# A nanobody against a Clostridium thioredoxin family protein

The target was a thioredoxin family protein from Clostridium.

Target sequence, possibly a single domain of the protein: MMMKITASKEVENLINNEPISIVYFTGTTCMACDVIKEKVSEIIKGYPKVKMGIINGEEEVKLAADYSVFSLPLLILYVDGKESFRASRNFSVLEFTEILDRYYTMMEL

Starting nanobody, numbered sequentially rather than by an antibody scheme: QVQLQESGGGLVQPGGSLRLSCAASGRTSNVISTSWFRQAPGKEREFVAVALWNVPLPFYADSVQGRFTVSRDDAKNTVYLQMNSLKPEDTAVYYCAIRRLDSSLRVKQYWGQGTQVTVSS

Co-folded model of the target and the binder:
Amino acid sequence: MMMKITASKEVENLINNEPISIVYFTGTTCMACDVIKEKVSEIIKGYPKVKMGIINGEEEVKLAADYSVFSLPLLILYVDGKESFRASRNFSVLEFTEILDRYYTMMEL
Amino acid sequence: QVQLQESGGGLVQPGGSLRLSCAASGRTSNVISTSWFRQAPGKEREFVAVALWNVPLPFYADSVQGRFTVSRDDAKNTVYLQMNSLKPEDTAVYYCAIRRLDSSLRVKQYWGQGTQVTVSS
């Protein structure tokens, strides 16, 4: 499930109300951002309890800074309300998927 | 399409050991993880262990940490669960599972049929 986020409270609700969540900072002038978004979208179909929030880091500059996002794209994985992993445009699909799979499996979701 | 077959279950006394096998056949490339779960009568299935393909050390449920060990034999496409110092609480049907990532980035999970482990004096 993917949703657009524009406010800090929405990020906090996602992170704190879901056992596993992804916060993805993207930009409209970033060609690689859409490719990475689509890859993550396909992967999380196999993990249906995972929720994903999409933030335009070009528009929500303060929100990006609050999460220490200094370049786009950036993907952050949260588990039980805590950051577990973050990856930039050098995103490794396999590394991300293995980290997600470990937590998802151990939490019996 | 992956088929999984567990074996090695049986009846054992407390303090004993068993080694379970999970033989995989069919399309076994691009594995993300192999895992073990167990289900006792009247209880929900619970996590036992997970081994990630590219991570050397498996992860275990607290209840089995130090007693159970996961290993694999890639030549035989087989994953093992070595169970030592068995307790009556370990009595359950044990299932292996794998998740694969295909070329379209789809994740599929496959389950074995289960093998019974009974720990009783």
């Amino acid at each position: 499930m993917m949703m657009k986020i524009t406010a800090s409270k929405e990020v906090e609700n996602l992170i704190n109300n879901e056992p596993i969540s992804i916060v993805y900072f993207t930009g409209t002038t970033c060609m690689a951002c859409d490719v990475i978004k689509e890859k993550v979208s396909e992967i999380i179909k196999g993990y249906p309890k995972v929720k994903m929030g999409i933030i335009n880091g070009e528009e929500e500059v303060k929100l990006a800074a609050d999460y220490s996002v200094f370049s786009l794209p950036l993907l952050i994985l949260y588990v039980d309300g805590k950051e577990s992993f973050r990856a930039s445009r050098n995103f490794s699909v396999l590394e991300f998927t293995e980290i997600l799979d470990r937590y998802y499996t151990m939490m019996e979701l | 399409q992956v088929q999984l077959q567990e074996s090695g279950g049986g009846l054992v006394q407390p303090g004993g050991s068993l080694r379970l096998s999970c033989a995989a056949s069919g399309r076994t490339s691009n594995v993300i993880s192999t895992s073990w779960f167990r289900q006792a009568p009247g209880k929900e299935r619970e996590f036992v262990a997970v081994a990630l393909w590219n991570v050397p050390l498996p992860f275990y449920a607290d209840s089995v940490q130090g007693r159970f060990t996961v290993s694999r034999d890639d030549a035989k496409n087989t994953v093992y669960l070595q169970m030592n110092s068995l307790k009556p609480e370990d009595t359950a049907v044990y299932y292996c599972a794998i998740r694969r990532l295909d070329s379209s980035l789809r994740v599929k999970q496959y389950w074995g049929q289960g093998t019974q482990v009974t720990v009783s004096s």

All structures and effects on binding were computed with a model, and none was measured.

## The CDR loops and the target's acidic residues

The first design combined Ser35 to Asn, Trp53 to Tyr and Val107 to Phe, and was predicted to bind far worse than the starting nanobody. In the starting complex, Ser35 in CDR1 had only grazed the target's Thr105, and Trp53 in CDR2 had only grazed its Glu98. Val107 in CDR3 had rested against the target's Tyr47. The model could not place the variant reliably, so there were no new contacts to compare. Larger side chains at 35 or 107 may have crowded the interface, but no single substitution could be blamed.

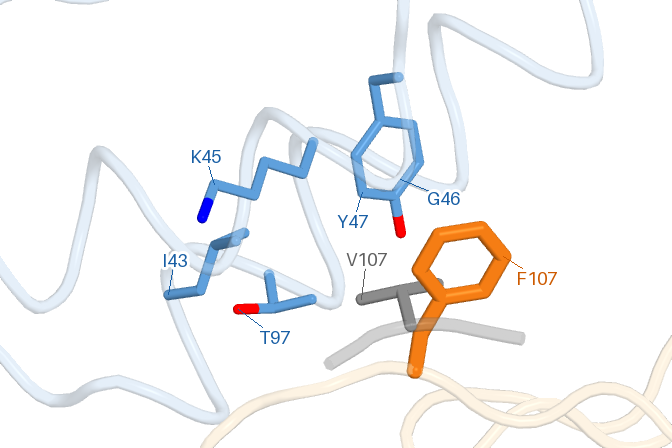
Val107 to Phe near the target's Ile43, Gly46 and Tyr47, with the old side chain in gray, the new one in orange and target residues in blue. Here and below, any dashes link polar atoms that lie close in one sampled model; the text goes by what most predictions agree on, which may be fewer bonds.

Consider next Asn54 to Arg, Arg99 to Leu and Leu105 to Asp, which together were expected to weaken binding greatly. Asn54 in CDR2 had hydrogen-bonded to the target's Glu98, partly through backbone. Arg99 in CDR3 had formed a salt bridge with the target's Asp101, donated a hydrogen bond to its Thr105 and lain against its Tyr47, while the binder's Leu105 had touched the target's Lys39. No dependable complex emerged. Leucine can supply neither the charge nor the hydrogen bond of arginine, which made position 99 a plausible cause, though the other substitutions may have contributed.

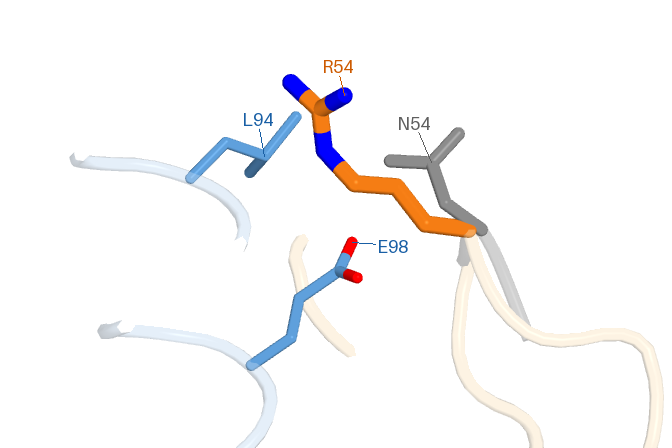
Asn54 to Arg, laid onto the earlier design's pose, beside the target's Leu94 and Glu98.

The Leu52 to Asp substitution, made alone, also hurt predicted binding severely. This CDR2 leucine had lain against the target's Glu98 and Arg102, whose side chains offer nonpolar stems as well as charged tips. With aspartate, the binding position became uncertain. The likely problem was a carboxylate that was costly to strip of water and sat close to the target's Glu98 and Asp101, a penalty that the nearby Arg102 apparently did not offset.

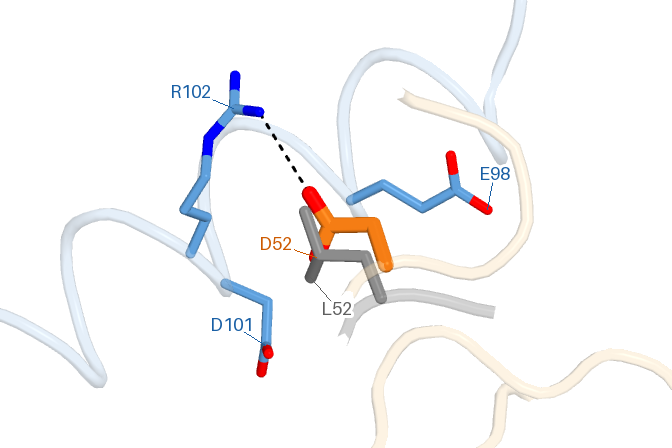
Leu52 to Asp with the target's Glu98, Asp101 and Arg102.

## CDR2 beside Glu98 and CDR3 beside Glu42

On evaluation, Trp53 to Ser seemed to improve predicted binding. Both the large indole and the small serine made only glancing contact with the target's Glu98, and the one gain lay elsewhere, where Leu105 in CDR3 now reached the target's Glu42. Shedding bulk that did little at the interface may have let the loops settle differently, but the local contacts did not explain the improvement. This became the best design so far, and Ser53 was carried forward.

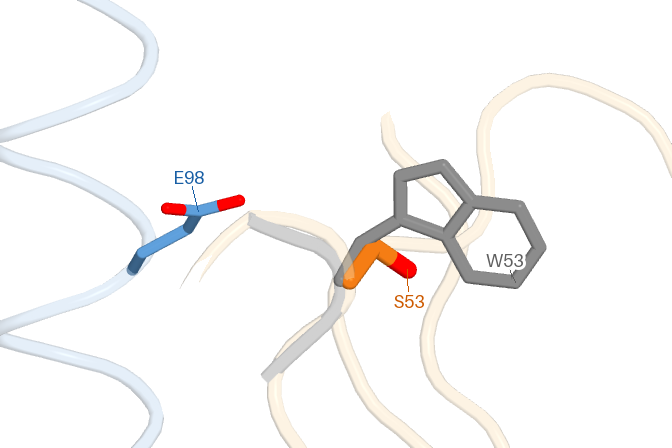
Trp53 to Ser beside the target's Glu98.

Take Leu105 to Phe, which left modelled binding about where it was. The leucine had lain against the target's Lys39 and Glu42. Phenylalanine kept Lys39, exchanged Glu42 for Val93 and formed a backbone-to-backbone hydrogen bond with the target's Ile43, which the binder's Val107 now touched as well. The site evidently had room for a ring, but the rearranged contacts brought no net advantage, and leucine was retained.

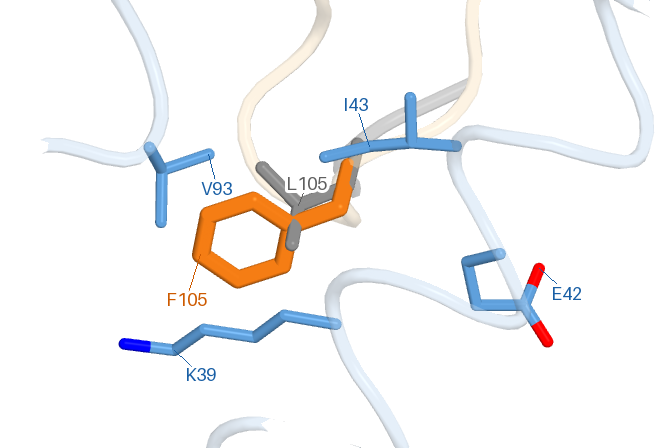
Leu105 to Phe among the target's Lys39, Glu42, Ile43 and Val93.

The combination of Ser29 to Asp, Asn54 to Ser and Gln109 to Leu lowered predicted binding sharply. Positions 29 in CDR1 and 109 in CDR3 had no lasting contact with the target before or after. Serine at 54 preserved the hydrogen bonding to the target's Glu98 but lost the close packing that asparagine had provided, and the binder's Leu105 drew away from the target's Glu42. Hydrogen bonds alone may have been insufficient at 54. The visible losses were modest for so large a drop, however, and indirect effects of the other two substitutions could not be excluded.

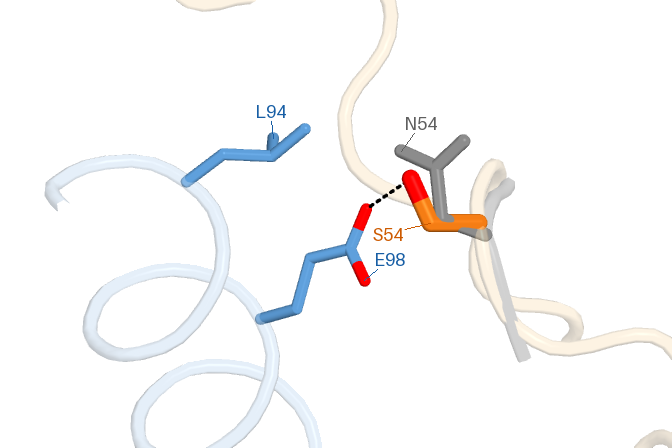
Asn54 to Ser with the target's Leu94 and Glu98.

A check of Ser104 to Ala suggested no real change in computed binding. Either residue at this CDR3 position merely brushed the target's Glu42. The serine hydroxyl had made no hydrogen bond to the target, so its removal presumably cost little. The best design so far kept its serine.

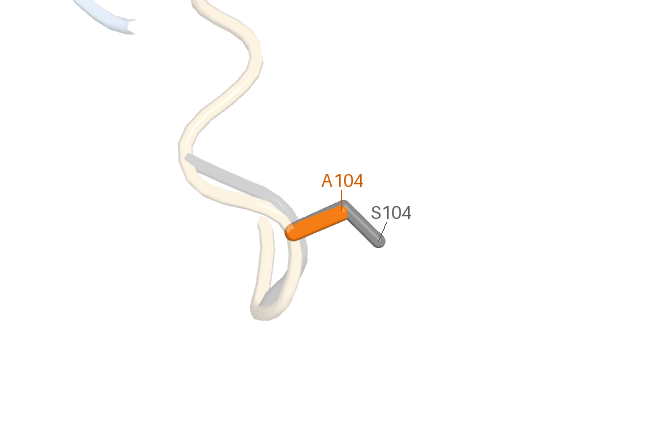
Ser104 to Ala, with no target residue close enough to be drawn.

## The helix bearing Asp101 and Arg102

Consider Leu52 to Phe, Phe59 to Asp and Arg99 to Glu, a set predicted to bind far worse than the best design so far. All three positions had faced the same target helix, with Leu52 against Glu98 and Arg102, Phe59 of CDR2 against Arg102 and Met106, and Arg99 paired with Asp101. The model found no trustworthy arrangement for the variant. Glutamate at 99 would have turned attraction to the target's Asp101 into repulsion, and aspartate at 59 would have removed a nonpolar cover from its Met106. Either was a reasonable explanation, and the effect of the ring at 52 remained unknown.

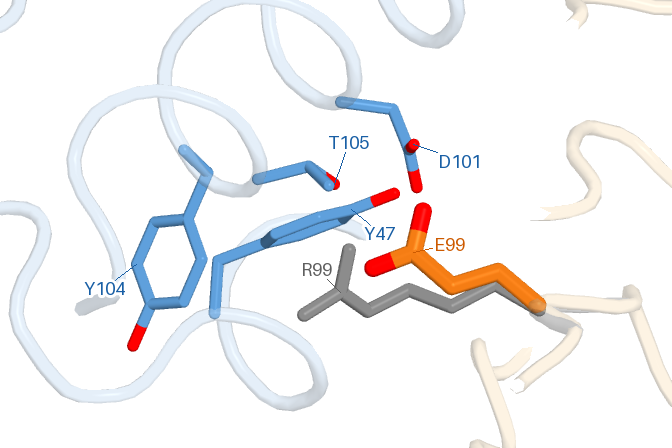
Arg99 to Glu, laid onto the earlier design's pose, with the target's Tyr47, Asp101, Tyr104 and Thr105.

The design with Phe59 to Gln, Arg99 to Ser and Leu105 to Ile likewise fell far behind in predicted binding. It introduced no new charge, yet it too could not be docked with confidence. Serine was too short and lacked the charge to replace arginine at the target's Asp101, and glutamine offered no aromatic face to Arg102 and Met106. Isoleucine was a milder change beside the target's Lys39 and Glu42. The result suggested that losing existing interactions could be enough, even without added repulsion.

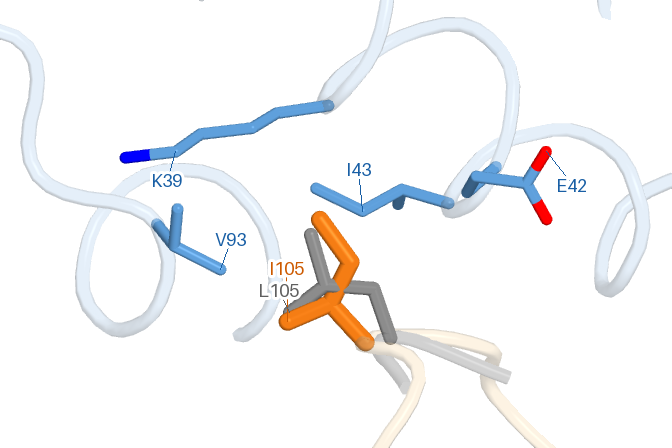
Leu105 to Ile with the target's Lys39, Glu42, Ile43 and Val93.

## CDR3 and the surface around Ile43 and Val93

An assessment of Leu52 to Gly, Leu101 to Phe and Leu105 to Thr found predicted binding roughly unchanged. Glycine gave up most of the contact with the target's Glu98 and Arg102, but other CDR2 residues made new ones: Val50 met Arg102, and Ser53 and Val55 formed backbone hydrogen bonds to Glu98. In CDR3, Leu101 had scarcely reached the target's Ile43 and Thr97, whereas phenylalanine lay against both and against Leu94. Threonine at 105 kept the target's Lys39 and traded Glu42 for Ile43.

Gains and losses may have cancelled, and none of the substitutions was kept. The tolerance of glycine at 52, at least in this company, suggested that the earlier aspartate had done harm through its charge more than through the loss of leucine.

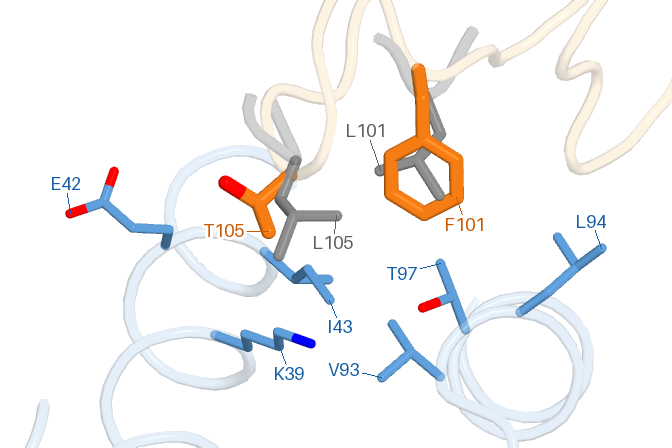
Leu105 to Thr and Leu101 to Phe with the target's Lys39, Glu42, Ile43, Val93, Leu94 and Thr97.

Now take Phe59 to Tyr, Ser104 to Tyr and Leu105 to Tyr, which together were expected to leave binding much the same. The binder's Tyr59 preserved the contacts with the target's Arg102 and Met106 and added a hydrogen bond to Arg102. Its Tyr104, like serine, only skimmed Glu42. At 105, tyrosine reproduced the contacts seen with phenylalanine and added a hydrogen bond to the target's Lys39. Hydrogen bonds to exposed, charged side chains compete with water, which may explain why these earned nothing overall. The best design so far was unchanged.

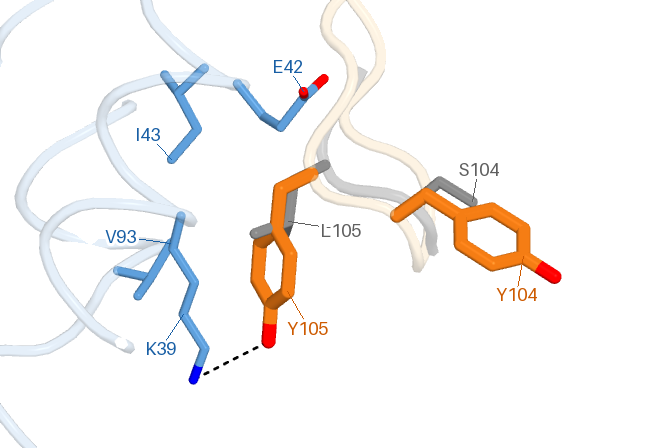
Leu105 to Tyr and Ser104 to Tyr with the target's Lys39, Glu42, Ile43 and Val93.

The set of Asn30 to Gly, Leu101 to Trp and Lys108 to Ser helped predicted binding. Positions 30 in CDR1 and 108 in CDR3 made no persistent target contact in either form. Tryptophan at 101 replaced a marginal contact with firm packing against the target's Ile43, Val93 and Thr97. Around it, the binder's Leu105 gained the target's Ile43 and Val93, and Arg99 gained the target's Tyr104.

A broad indole suited this largely nonpolar patch and offered the most visible explanation, although it was not tested apart from its companions. All three substitutions joined Ser53 in the new best design so far.

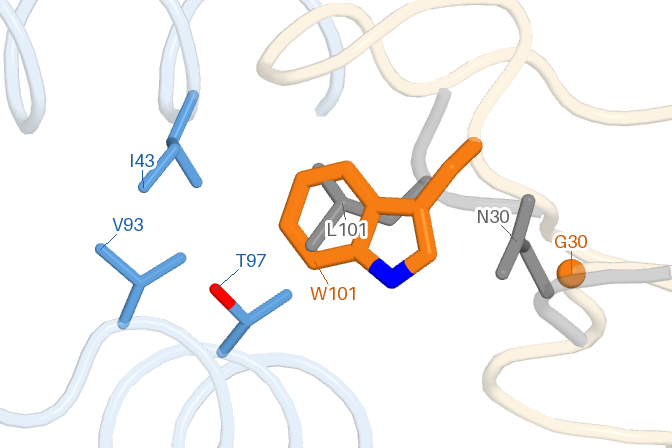
Leu101 to Trp and Asn30 to Gly, with the target's Ile43, Val93 and Thr97.

## The neighbourhood of Asp101 and Thr105

When evaluated together, Ser33 to Tyr, Leu52 to Glu and Arg99 to Trp appeared to damage predicted binding badly. Each original residue had engaged the target's Asp101: Ser33 of CDR1 by a hydrogen bond, Leu52 by packing that now extended there from Glu98 and Arg102, and Arg99 by its salt bridge. The variant yielded no credible complex. It had put bulky rings in place of the aspartate's polar partners and added a negative charge nearby, so several causes were plausible and none was isolated.

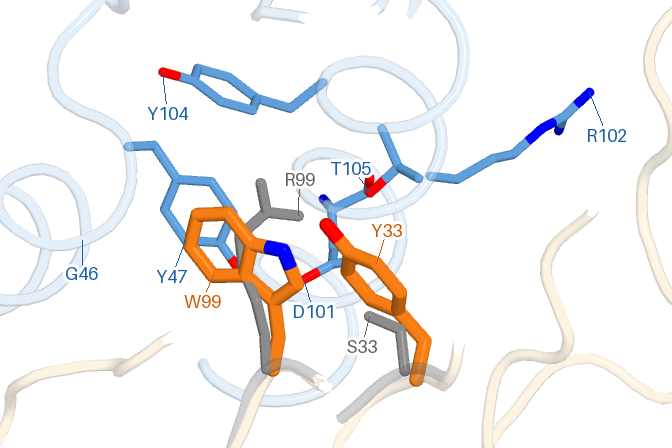
Arg99 to Trp and Ser33 to Tyr, laid onto the earlier design's pose, near the target's Tyr47, Asp101, Arg102, Tyr104 and Thr105.

Consider Val50 to Asp, which worsened modelled binding, though less drastically. Valine at this CDR2 position had rested on the target's Thr105. Aspartate kept that contact and formed a salt bridge with the target's Arg102, which also gained a backbone hydrogen bond from the binder's Leu57. However, the new carboxylate sat close to the like charge of the target's Asp101. The binder's Ile32 also lost Thr97, its Phe59 lost Arg102, and its Asn54 lost the backbone hydrogen bond to Glu98. Repulsion and disturbed packing seem to have outweighed the new ion pair, and valine stayed.

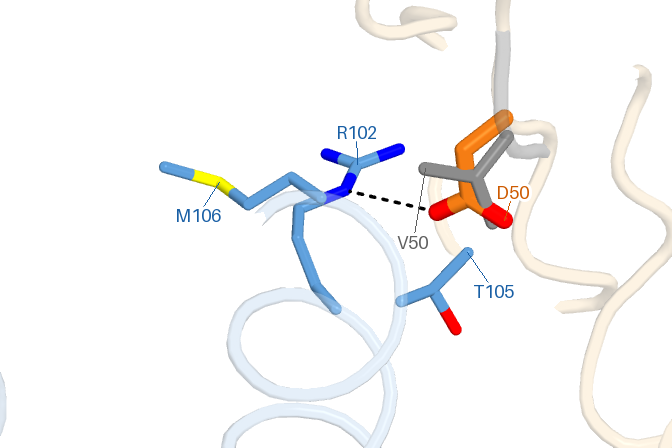
Val50 to Asp with the target's Arg102, Thr105 and Met106.

## Side-chain size along CDR2 and CDR3

The combination of Ser53 to Trp, Trp101 to Leu and Leu105 to Gly reduced predicted binding. The first two substitutions restored starting residues. Trp53 again hardly met the target's Glu98, and leucine at 101 only brushed Ile43 and Val93. Glycine at 105 left faint contact with the target's Glu42 and Ile43 where leucine had spanned Lys39, Glu42, Ile43 and Val93. The binder's Val107 gained Ile43, but Arg99 lost the target's Tyr104. Thinner CDR3 packing fitted the decline, although the return of Trp53 could also have contributed.

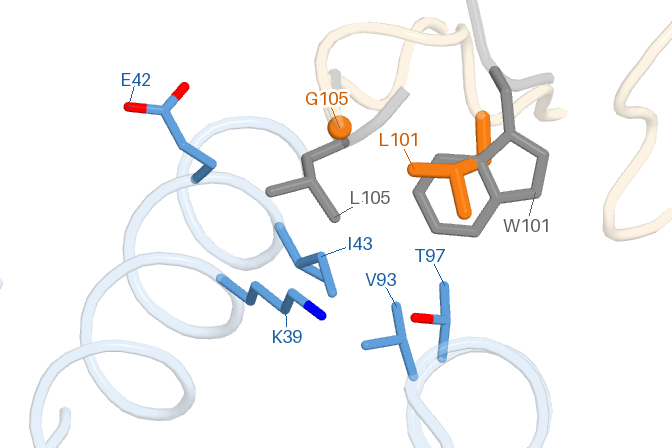
Leu105 to Gly and Trp101 to Leu with the target's Lys39, Glu42, Ile43, Val93 and Thr97.

A test of Trp101 to Ile, Leu105 to Gly and Val107 to Leu pointed to a steep fall in computed binding. Isoleucine at 101 kept no stable hold on the target, and glycine at 105 only grazed Glu42. The longer leucine at 107 extended from the target's Tyr47 to Ile43 and Gly46, but the binder's Leu52 lost the target's Asp101 and Arg99 again lost its Tyr104. Extra contact at 107 apparently could not compensate for uncovering the patch around Val93 and Thr97.

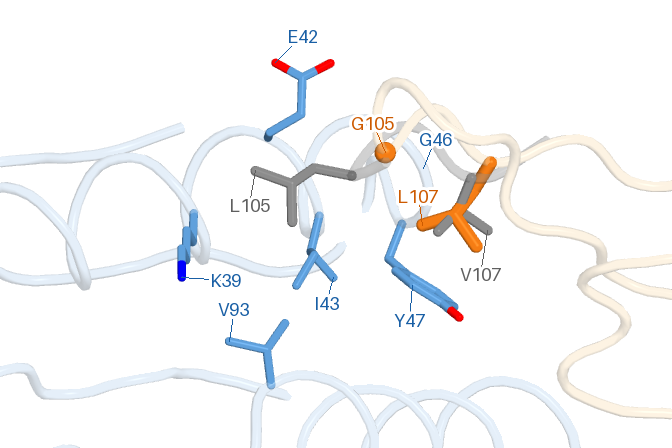
Val107 to Leu and Leu105 to Gly with the target's Lys39, Glu42, Ile43, Gly46, Tyr47 and Val93.

## CDR2 position 57 and CDR3 position 99

Take Leu57 to Thr, which made little difference to predicted binding. Neither side chain at this CDR2 position held a regular contact with the target, consistent with its tolerance of a more polar residue. The binder's Leu105 lost touch with the target's Val93 at no evident cost. The substitution was not carried forward.

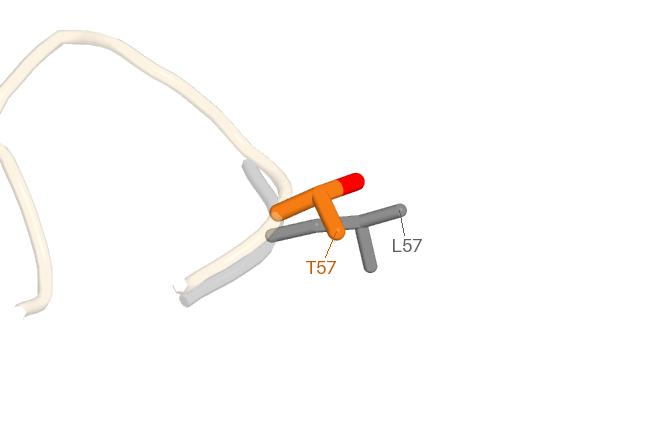
Leu57 to Thr, with no target residue near enough to be drawn.

The Arg99 to Phe substitution, made alone, was predicted to weaken binding drastically. Arginine had lain against the target's Tyr47 and Tyr104 while pairing with Asp101 and hydrogen-bonding to Thr105. A phenyl ring might have suited the tyrosines, but it could provide neither polar interaction, and the model no longer settled on a reliable complex. This isolated position 99 and supported the inference that losing arginine had contributed to the poor predictions for the designs with leucine, glutamate, serine or tryptophan there.

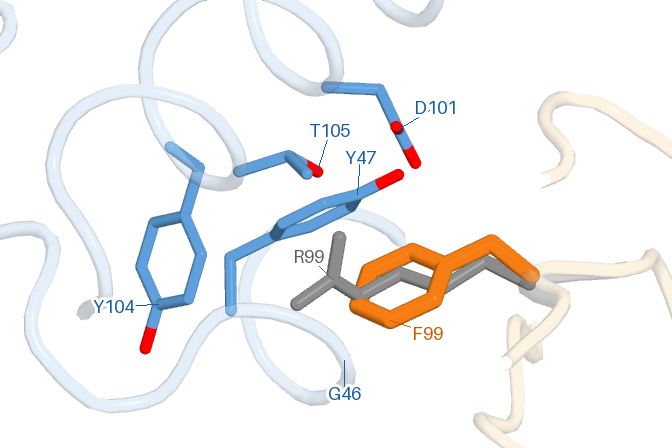
Arg99 to Phe, laid onto the earlier design's pose, with the target's Tyr47, Asp101, Tyr104 and Thr105.

## The complete interface

The best design overall carried Asn30 to Gly, Trp53 to Ser, Leu101 to Trp and Lys108 to Ser. It was predicted to bind far better than the starting nanobody, with a confidently modelled interface.

Final sequence: QVQLQESGGGLVQPGGSLRLSCAASGRTSGVISTSWFRQAPGKEREFVAVALSNVPLPFYADSVQGRFTVSRDDAKNTVYLQMNSLKPEDTAVYYCAIRRWDSSLRVSQYWGQGTQVTVSS

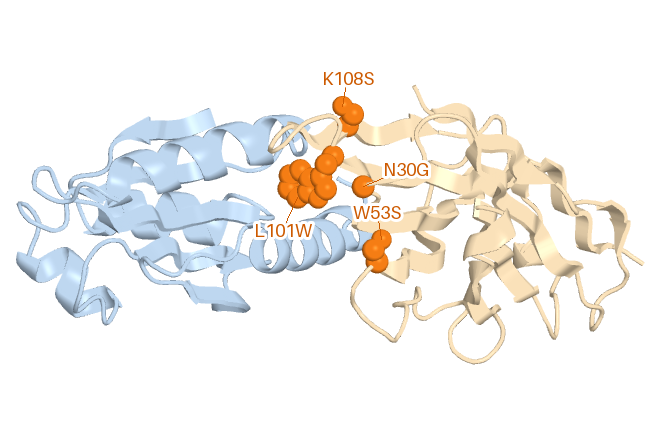
The whole final complex, with the target in pale blue, the binder in pale orange and the side chains that differ from the start as orange spheres.

The predictions favored a binder that met the target's Asp101 with Arg99, supported by a hydrogen bond from Ser33. Beside this polar centre, they favored nonpolar cover for the target's Ile43, Val93 and Thr97, best supplied by the design with Trp101 and Leu105. Position 105 also accepted aromatic rings, whereas both designs with glycine there fared worse.

In CDR2, the preferred design had a small serine at 53, asparagine at 54 against the target's Glu98, uncharged residues at 50 and 52, and an aromatic ring at 59 over Arg102 and Met106. The binder's Ile32 lay against the target's Thr97, Glu98 and Asp101, and Val107 against Tyr47. The framework residues Phe37 and Phe47 covered the target's Thr105, with Phe47 reaching Met106 and Glu108, although Ile32 and these phenylalanines were never varied.

The predictions argued most clearly against replacing Arg99 or placing a carboxylate at 50 or 52, near the target's Asp101. Designs that stripped bulk from both 101 and 105 were also disfavored, and extra hydrogen bonds to the target's Lys39 and Arg102 brought no net predicted gain.